# Mutating an antibody against a Simiduia monooxygenase

A glutamine on a helix of the putative quinol monooxygenase from Simiduia offers a binder both an amide for hydrogen bonds and a short carbon chain to lean on. Our starting antibody Fv meets it with its heavy chain (HC) and its light chain (LC).

Target: MSATRINRFVAKAGQADALKLFLTELIPYITASPGCESCELLQQESQKTEFFIVEKWHDKAAHQASVAGFPKDKIQSAMALLAEAPQGNYYQRC

Starting antibody: VH: QVQLVQSGAEVKKPGSSVKVSCKASGYDDEINYDNWVRQAPGQGLEWMGEIFPDNGETYYNEKFKAKATITADKSTSTAYMELSSLRSEDTAVYYCARDPLLTLSAPFYWGQGTTVTVSS VL: DIQMTQSPSSLSASVGDRVTITCRASQDIQVVLNWYQQKPGKAPKLLIYYATFLKSGVPSRFSGSGSGTDFTFTISSLQPEDIATYFCQQTNYYPYTFGGGTKVEIK

Folding the sequences together gives this model.
Amino acid sequence: MSATRINRFVAKAGQADALKLFLTELIPYITASPGCESCELLQQESQKTEFFIVEKWHDKAAHQASVAGFPKDKIQSAMALLAEAPQGNYYQRC
Amino acid sequence: QVQLVQSGAEVKKPGSSVKVSCKASGYDDEINYDNWVRQAPGQGLEWMGEIFPDNGETYYNEKFKAKATITADKSTSTAYMELSSLRSEDTAVYYCARDPLLTLSAPFYWGQGTTVTVSS
Amino acid sequence: DIQMTQSPSSLSASVGDRVTITCRASQDIQVVLNWYQQKPGKAPKLLIYYATFLKSGVPSRFSGSGSGTDFTFTISSLQPEDIATYFCQQTNYYPYTFGGGTKVEIK
Repeated sequence: MSATRINRFVAKAGQADALKLFLTELIPYITASPGCESCELLQQESQKTEFFIVEKWHDKAAHQASVAGFPKDKIQSAMALLAEAPQGNYYQRC
Repeated sequence: QVQLVQSGAEVKKPGSSVKVSCKASGYDDEINYDNWVRQAPGQGLEWMGEIFPDNGETYYNEKFKAKATITADKSTSTAYMELSSLRSEDTAVYYCARDPLLTLSAPFYWGQGTTVTVSS
Repeated sequence: DIQMTQSPSSLSASVGDRVTITCRASQDIQVVLNWYQQKPGKAPKLLIYYATFLKSGVPSRFSGSGSGTDFTFTISSLQPEDIATYFCQQTNYYPYTFGGGTKVEIK
């Protein structure tokens, strides 16, 4: 069953550009992952520290395999840029 | 909500072995690491190792590498830790703990602990 | 292995007091540090991860700060139910290592 994953990220004050750079670098990895159908990075128009990544996947397992394959050390380093823990959920098309 | 339920307390003789189980229940769509942590009586916490159940990849604290064997059965959502050649200093409470998302590097869920007593 | 030096080893405080516990890592662990509460006979309970992120359901009187090698855990107003031993843990490098713990009591 197809799956939409939506993840929210909020940068610390002064870290929006650094977070944007990291998330932009992440997009090619996600797009190239087996089962990825689409991936978009969005920045909130007024709150420049707020970002979303909207991902369409063939199924949840494809998304989970992509997450498992990403270097853990890069994720750990990126957490220093965040004001809040990242938030993510699965959604289904209505 | 994930709950971790461990096997019951064990009383063992020196030289024997014990296998502790940790069964996860509840809905969990995320990729997980299962961790094992030991606490000797009246002492602090020691990380023993972790396993990624999806592929069986295991990382050990060198202190415990010859003592412990960590395994998992993804189909039953159960992690295992076997302690071999038991000695009195292996008397401790052994916890399993689950990191619900690989990238968090933090075990959100803890089992109730399994007391292993090794007495001569 | 990364040594986690936690201080103090024990403390007594009154209800309503601000309580501060520190952890020092023997080398830079970025922000990859967890704080746990453990009550006697119970499993540890995660309160804070990545030095500052409060786990959902944890009271807002608990907070964490720090990066690199020096980290602080704070209870802004100590409550009777906060009697416990508190542990820090780094998970930046294998093997993961815990601090020695801080026993918090009400005087």

That glutamine is Gln76. Binder residues carry HC or LC, and unprefixed residues belong to the target. Numbering is sequential along each chain, with no antibody scheme. All structures and binding changes are computed, and none is confirmed by measurement. Each mutant is compared with the reference, the best design so far.

## LC Tyr50Gln

LC Tyr50, in CDR-L2, rests against Gln76 and Met79. Is binding preserved with glutamine?

Prediction: No, it's greatly reduced.

The mutant has no reliable modelled pose. Glutamine probably cannot replace the broad surface that tyrosine lays against the helix.

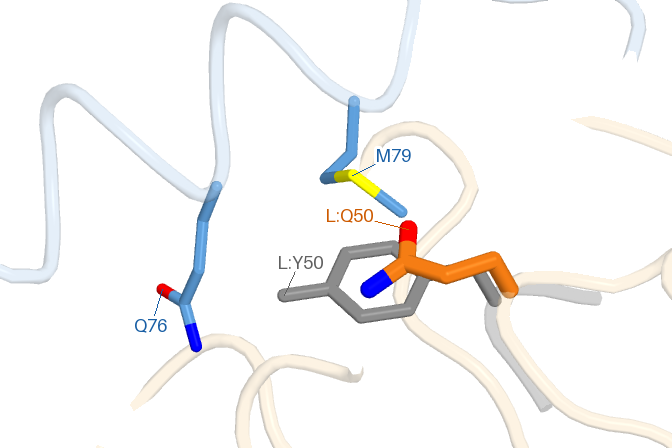
LC Tyr50Gln beside Gln76 and Met79, with the old side chain gray, the new one orange and target residues blue. Throughout, dashed lines are the polar contacts of just the one model drawn; a bond that most other predictions lack is treated as absent in the text.

## HC Phe52Asp

HC Phe52, in CDR-H2, covers Ala68. What is aspartate likely to do to binding?

Prediction: Likely diminish it sharply.

Aspartate only grazes Ala68. Placing a charge beside a nonpolar methyl group may be costly.

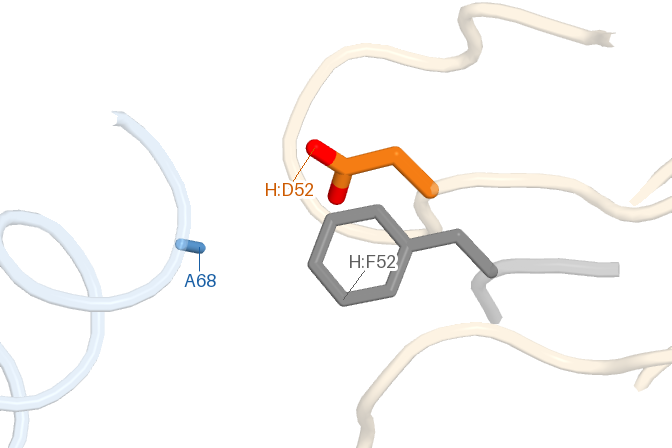
HC Phe52Asp beside Ala68.

## LC Gln30Gly

LC Gln30, in CDR-L1, lies against Ser77 and hydrogen-bonds to it. Glycine here: keep or toss?

Prediction: Toss; binding worsens.

Glycine makes no lasting target contact, and the lost bond and packing plausibly explain the decline.

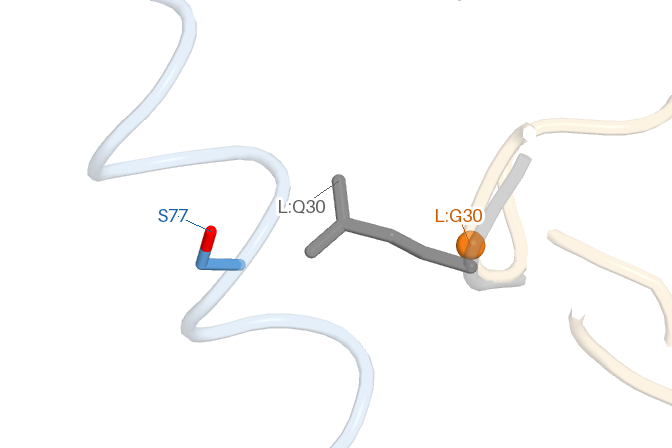
LC Gln30Gly beside Ser77.

## HC Leu104Gly

HC Leu104, in CDR-H3, has no consistent target contact. Is a colleague right to suspect that the glycine mutant binds more poorly?

Prediction: No, it binds more strongly.

Glycine just brushes Lys72 and Gln76, too little to explain the gain. Less bulk or a freer backbone may help the loop settle. This mutant becomes the reference.

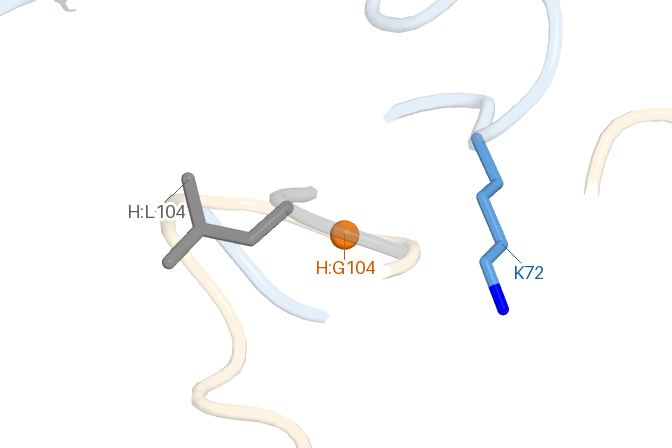
HC Leu104Gly near Lys72.

## LC Phe53Tyr

LC Phe53, in CDR-L2, sits against the target loop at Leu82, Glu84 and Ala85. Does binding survive a change to tyrosine?

Prediction: No, it falls steeply.

Tyrosine hydrogen-bonds to the backbone of Met79 and Leu82 and contacts Met79, Glu84 and Ala85. Heavy-chain contacts shift, LC Gln30 loses its Ser77 bond, and LC Val31 leaves Met79. Accommodating the hydroxyl may cost more than its bonds repay.

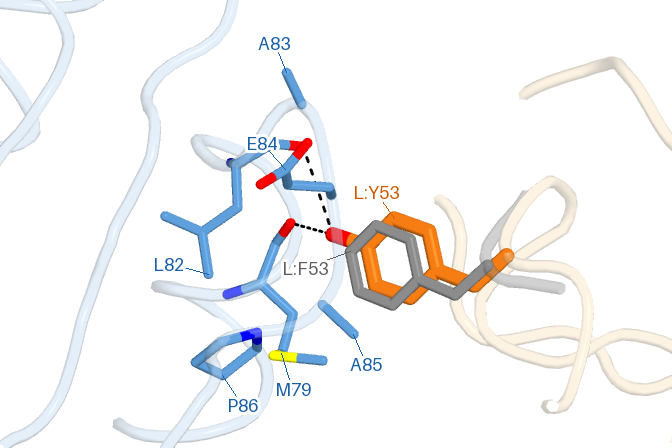
LC Phe53Tyr with Met79 and Leu82 through Pro86.

## LC Tyr96Ser

LC Tyr96, in CDR-L3, hydrogen-bonds to Lys72. What is serine likely to do to binding?

Prediction: Likely nothing.

Serine has no stable target contact, which suggests that the bond adds little, perhaps because water can replace it. The reference keeps tyrosine.

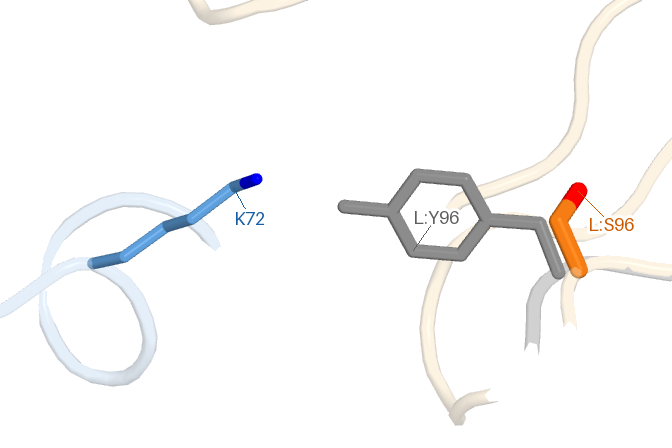
LC Tyr96Ser near Lys72.

## LC Tyr50Trp

Tryptophan replaces LC Tyr50, the ring against Gln76 and Met79. Keep or toss?

Prediction: Toss; binding worsens greatly.

No dependable pose emerges. With glutamine also disfavored, the position seems to need a ring of tyrosine's size and shape.

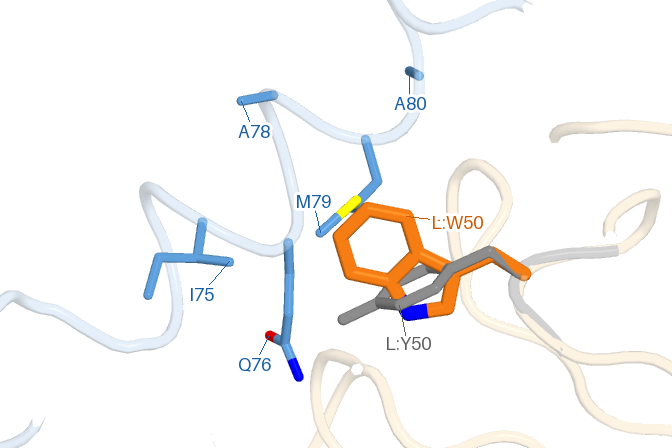
LC Tyr50Trp laid onto the earlier design's pose, near Ile75, Gln76 and Met79.

## HC Asp29Phe

HC Asp29, in CDR-H1, forms a salt bridge with Lys60 and a backbone hydrogen bond to Gln64. Does phenylalanine weaken binding, as a colleague thinks?

Prediction: Yes, and by a lot.

The mutant cannot be placed with confidence. Trading a charge pair for a bulky hydrophobic ring is a plausible cause.

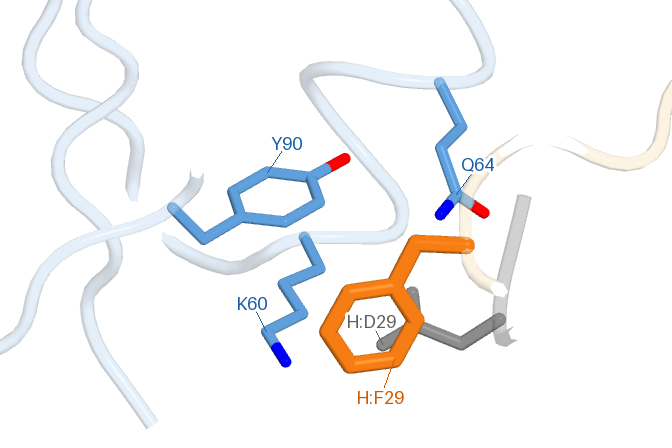
HC Asp29Phe laid onto the earlier design's pose, with Lys60, Gln64 and Tyr90.

## LC Phe53Ile

Isoleucine replaces the LC Phe53 ring that meets Leu82, Glu84 and Ala85. Is binding preserved?

Prediction: No, it's much reduced.

Isoleucine retains Glu84 and Ala85 but misses Leu82. Among other shifts, LC Gln30 again loses its Ser77 bond and LC Val31 its Met79 contact. A branched chain may seat the light chain less well than a flat ring.

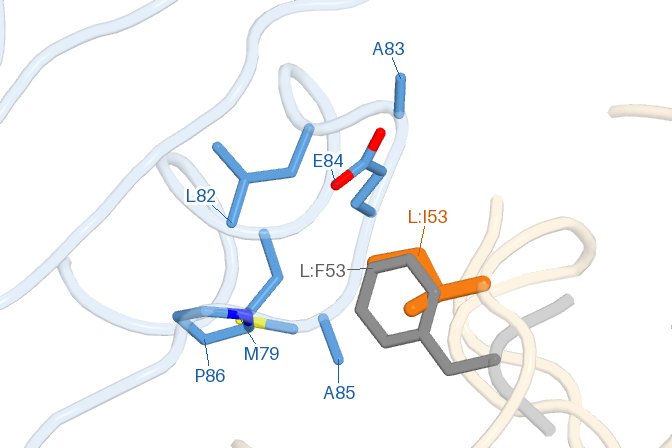
LC Phe53Ile with Met79 and Leu82 through Pro86.

## LC Tyr49Arg

LC Tyr49, a framework residue, leans on Ala85. How is arginine likely to affect binding?

Prediction: Likely diminish it severely.

Arginine finds no lasting partner, although HC Glu30 gains a salt bridge with Arg5. A flexible, charged chain probably suits this spot poorly.

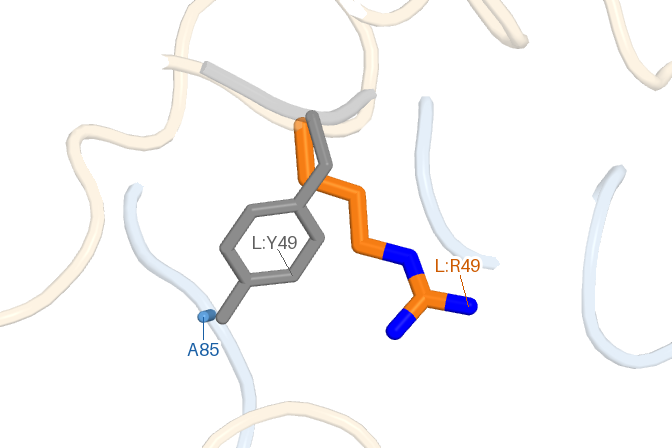
LC Tyr49Arg near Ala85.

## HC Ser105Phe

In the reference, HC Ser105 of CDR-H3 only skims Gln76. Phenylalanine here: keep or toss?

Prediction: Keep; binding improves.

The ring settles against Lys72, presumably along its hydrocarbon stem. HC Glu30, HC Ile31 and HC Leu101 gain contacts with Gln64, while HC Asp29 loses its bond there. Packing also fades between HC Phe52 and Ala68, and between LC Tyr49 and Ala85. The gain may reflect both the ring and this resettling. This mutant becomes the reference.

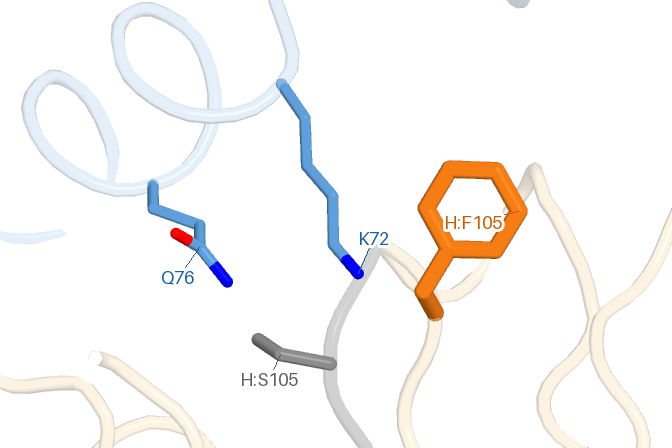
HC Ser105Phe with Lys72 and Gln76.

## HC Leu101Asp

HC Leu101, in CDR-H3, nestles among Gln64, Val67 and Ala68. Is a colleague right to expect poorer binding with aspartate?

Prediction: Yes, far poorer.

Aspartate holds none of these contacts, and HC Ile31 loses its backbone bond to Gln64. This largely nonpolar patch probably offers a carboxylate nothing in return for shedding water.

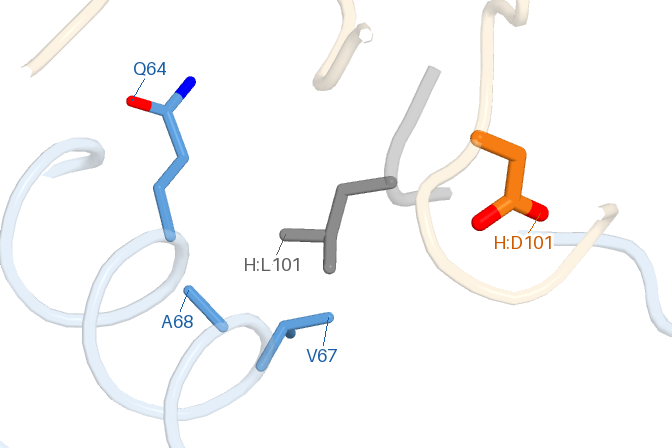
HC Leu101Asp with Gln64, Val67 and Ala68.

## LC Phe53Trp

LC Phe53 now touches Met79 as well as Leu82, Glu84 and Ala85. Does tryptophan preserve binding?

Prediction: No, it's reduced.

Tryptophan keeps those partners and adds Pro86, while heavy-chain contacts shift. The contacts don't readily explain the loss, though the larger ring may fit less comfortably.

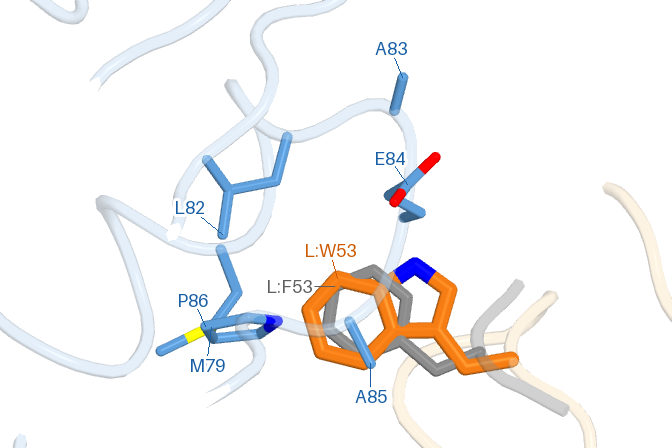
LC Phe53Trp with Met79 and Leu82 through Pro86.

## LC Asn92Arg

LC Asn92, in CDR-L3, makes glancing contact with Gln76. What is arginine likely to do to binding?

Prediction: Likely enhance it.

Arginine only brushes Asp73 and Gln76. Attraction to the negative Asp73 could help, but no salt bridge appears. This mutant becomes the reference.

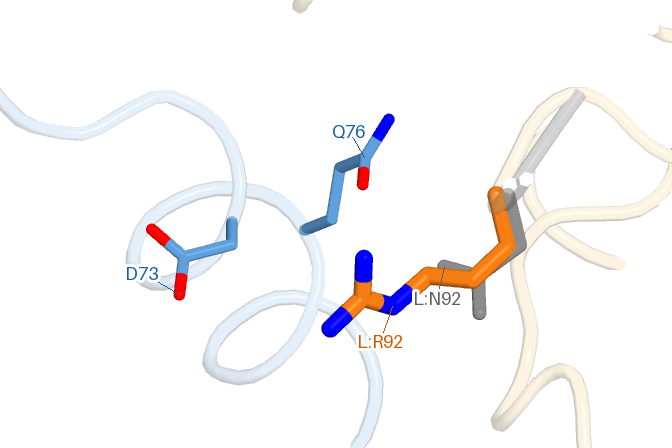
LC Asn92Arg with Asp73 and Gln76.

## LC Val31Leu

LC Val31, in CDR-L1, fits against Met79 and Ala80. Leucine here: keep or toss?

Prediction: Toss; binding is much worse.

Leucine keeps Ala80 but loses Met79, LC Gln30 loses its Ser77 bond, and heavy-chain contacts rearrange. The longer side chain may nudge the antibody out of position.

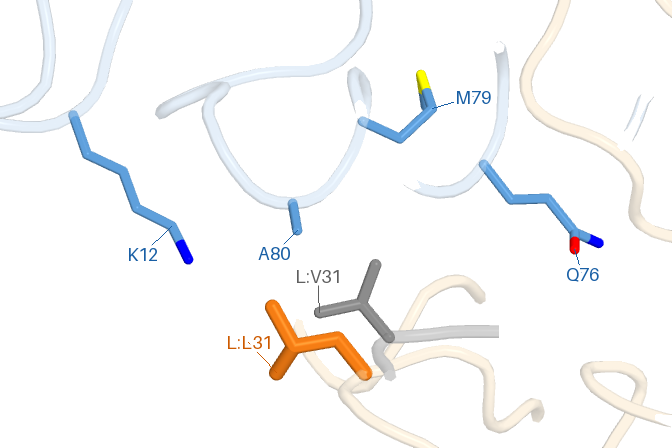
LC Val31Leu with Lys12, Gln76, Met79 and Ala80.

## HC Phe52Met

By now, HC Phe52 scarcely reaches Ala68. Is a colleague right that the methionine mutant binds more poorly?

Prediction: No, binding is comparable.

Methionine makes no persistent contact, while HC Leu102 picks up Tyr90. An uncharged substitute seems easier to tolerate than aspartate, though that mutation was made in a different reference. Phenylalanine stays.

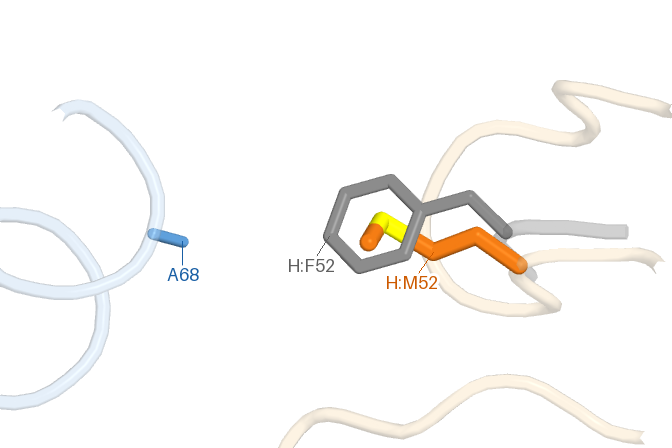
HC Phe52Met near Ala68.

## The resulting design

The best design carries HC Leu104Gly, HC Ser105Phe and LC Asn92Arg. It is predicted to bind far better than the start, with a confidently modelled interface.

Final antibody: VH: QVQLVQSGAEVKKPGSSVKVSCKASGYDDEINYDNWVRQAPGQGLEWMGEIFPDNGETYYNEKFKAKATITADKSTSTAYMELSSLRSEDTAVYYCARDPLLTGFAPFYWGQGTTVTVSS VL: DIQMTQSPSSLSASVGDRVTITCRASQDIQVVLNWYQQKPGKAPKLLIYYATFLKSGVPSRFSGSGSGTDFTFTISSLQPEDIATYFCQQTRYYPYTFGGGTKVEIK

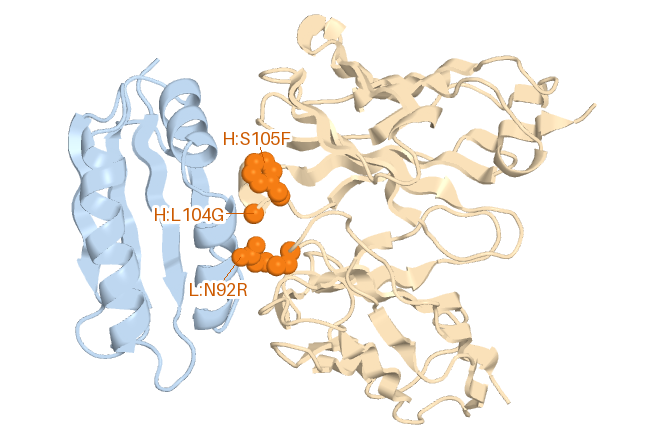
The whole final complex, with the target pale blue, the binder pale orange and side chains that differ from the start as orange spheres.

## What this target wants

Along Gln76 to Ala85, the predictions favor a closely fitted light chain: LC Tyr50 against Gln76 and Met79, a plain phenyl ring at LC Phe53, compact LC Val31 against Met79 and Ala80, and hydrogen-bonding LC Gln30 at Ser77. LC Val32 and LC Thr91 also meet Gln76 but are untested.

In CDR-H3, they favor hydrophobic HC Leu101 against Gln64, Val67 and Ala68, tiny HC Gly104, and aromatic HC Phe105 against Lys72. In CDR-L3, positive LC Arg92 is favored near Asp73, while the LC Tyr96 hydrogen bond appears dispensable.

The predictions disfavor aspartate in place of HC Phe52 or HC Leu101, arginine for LC Tyr49, and phenylalanine for HC Asp29. They also disfavor extra bulk at LC Val31, LC Tyr50 and LC Phe53, where fit seems to matter more than added contacts.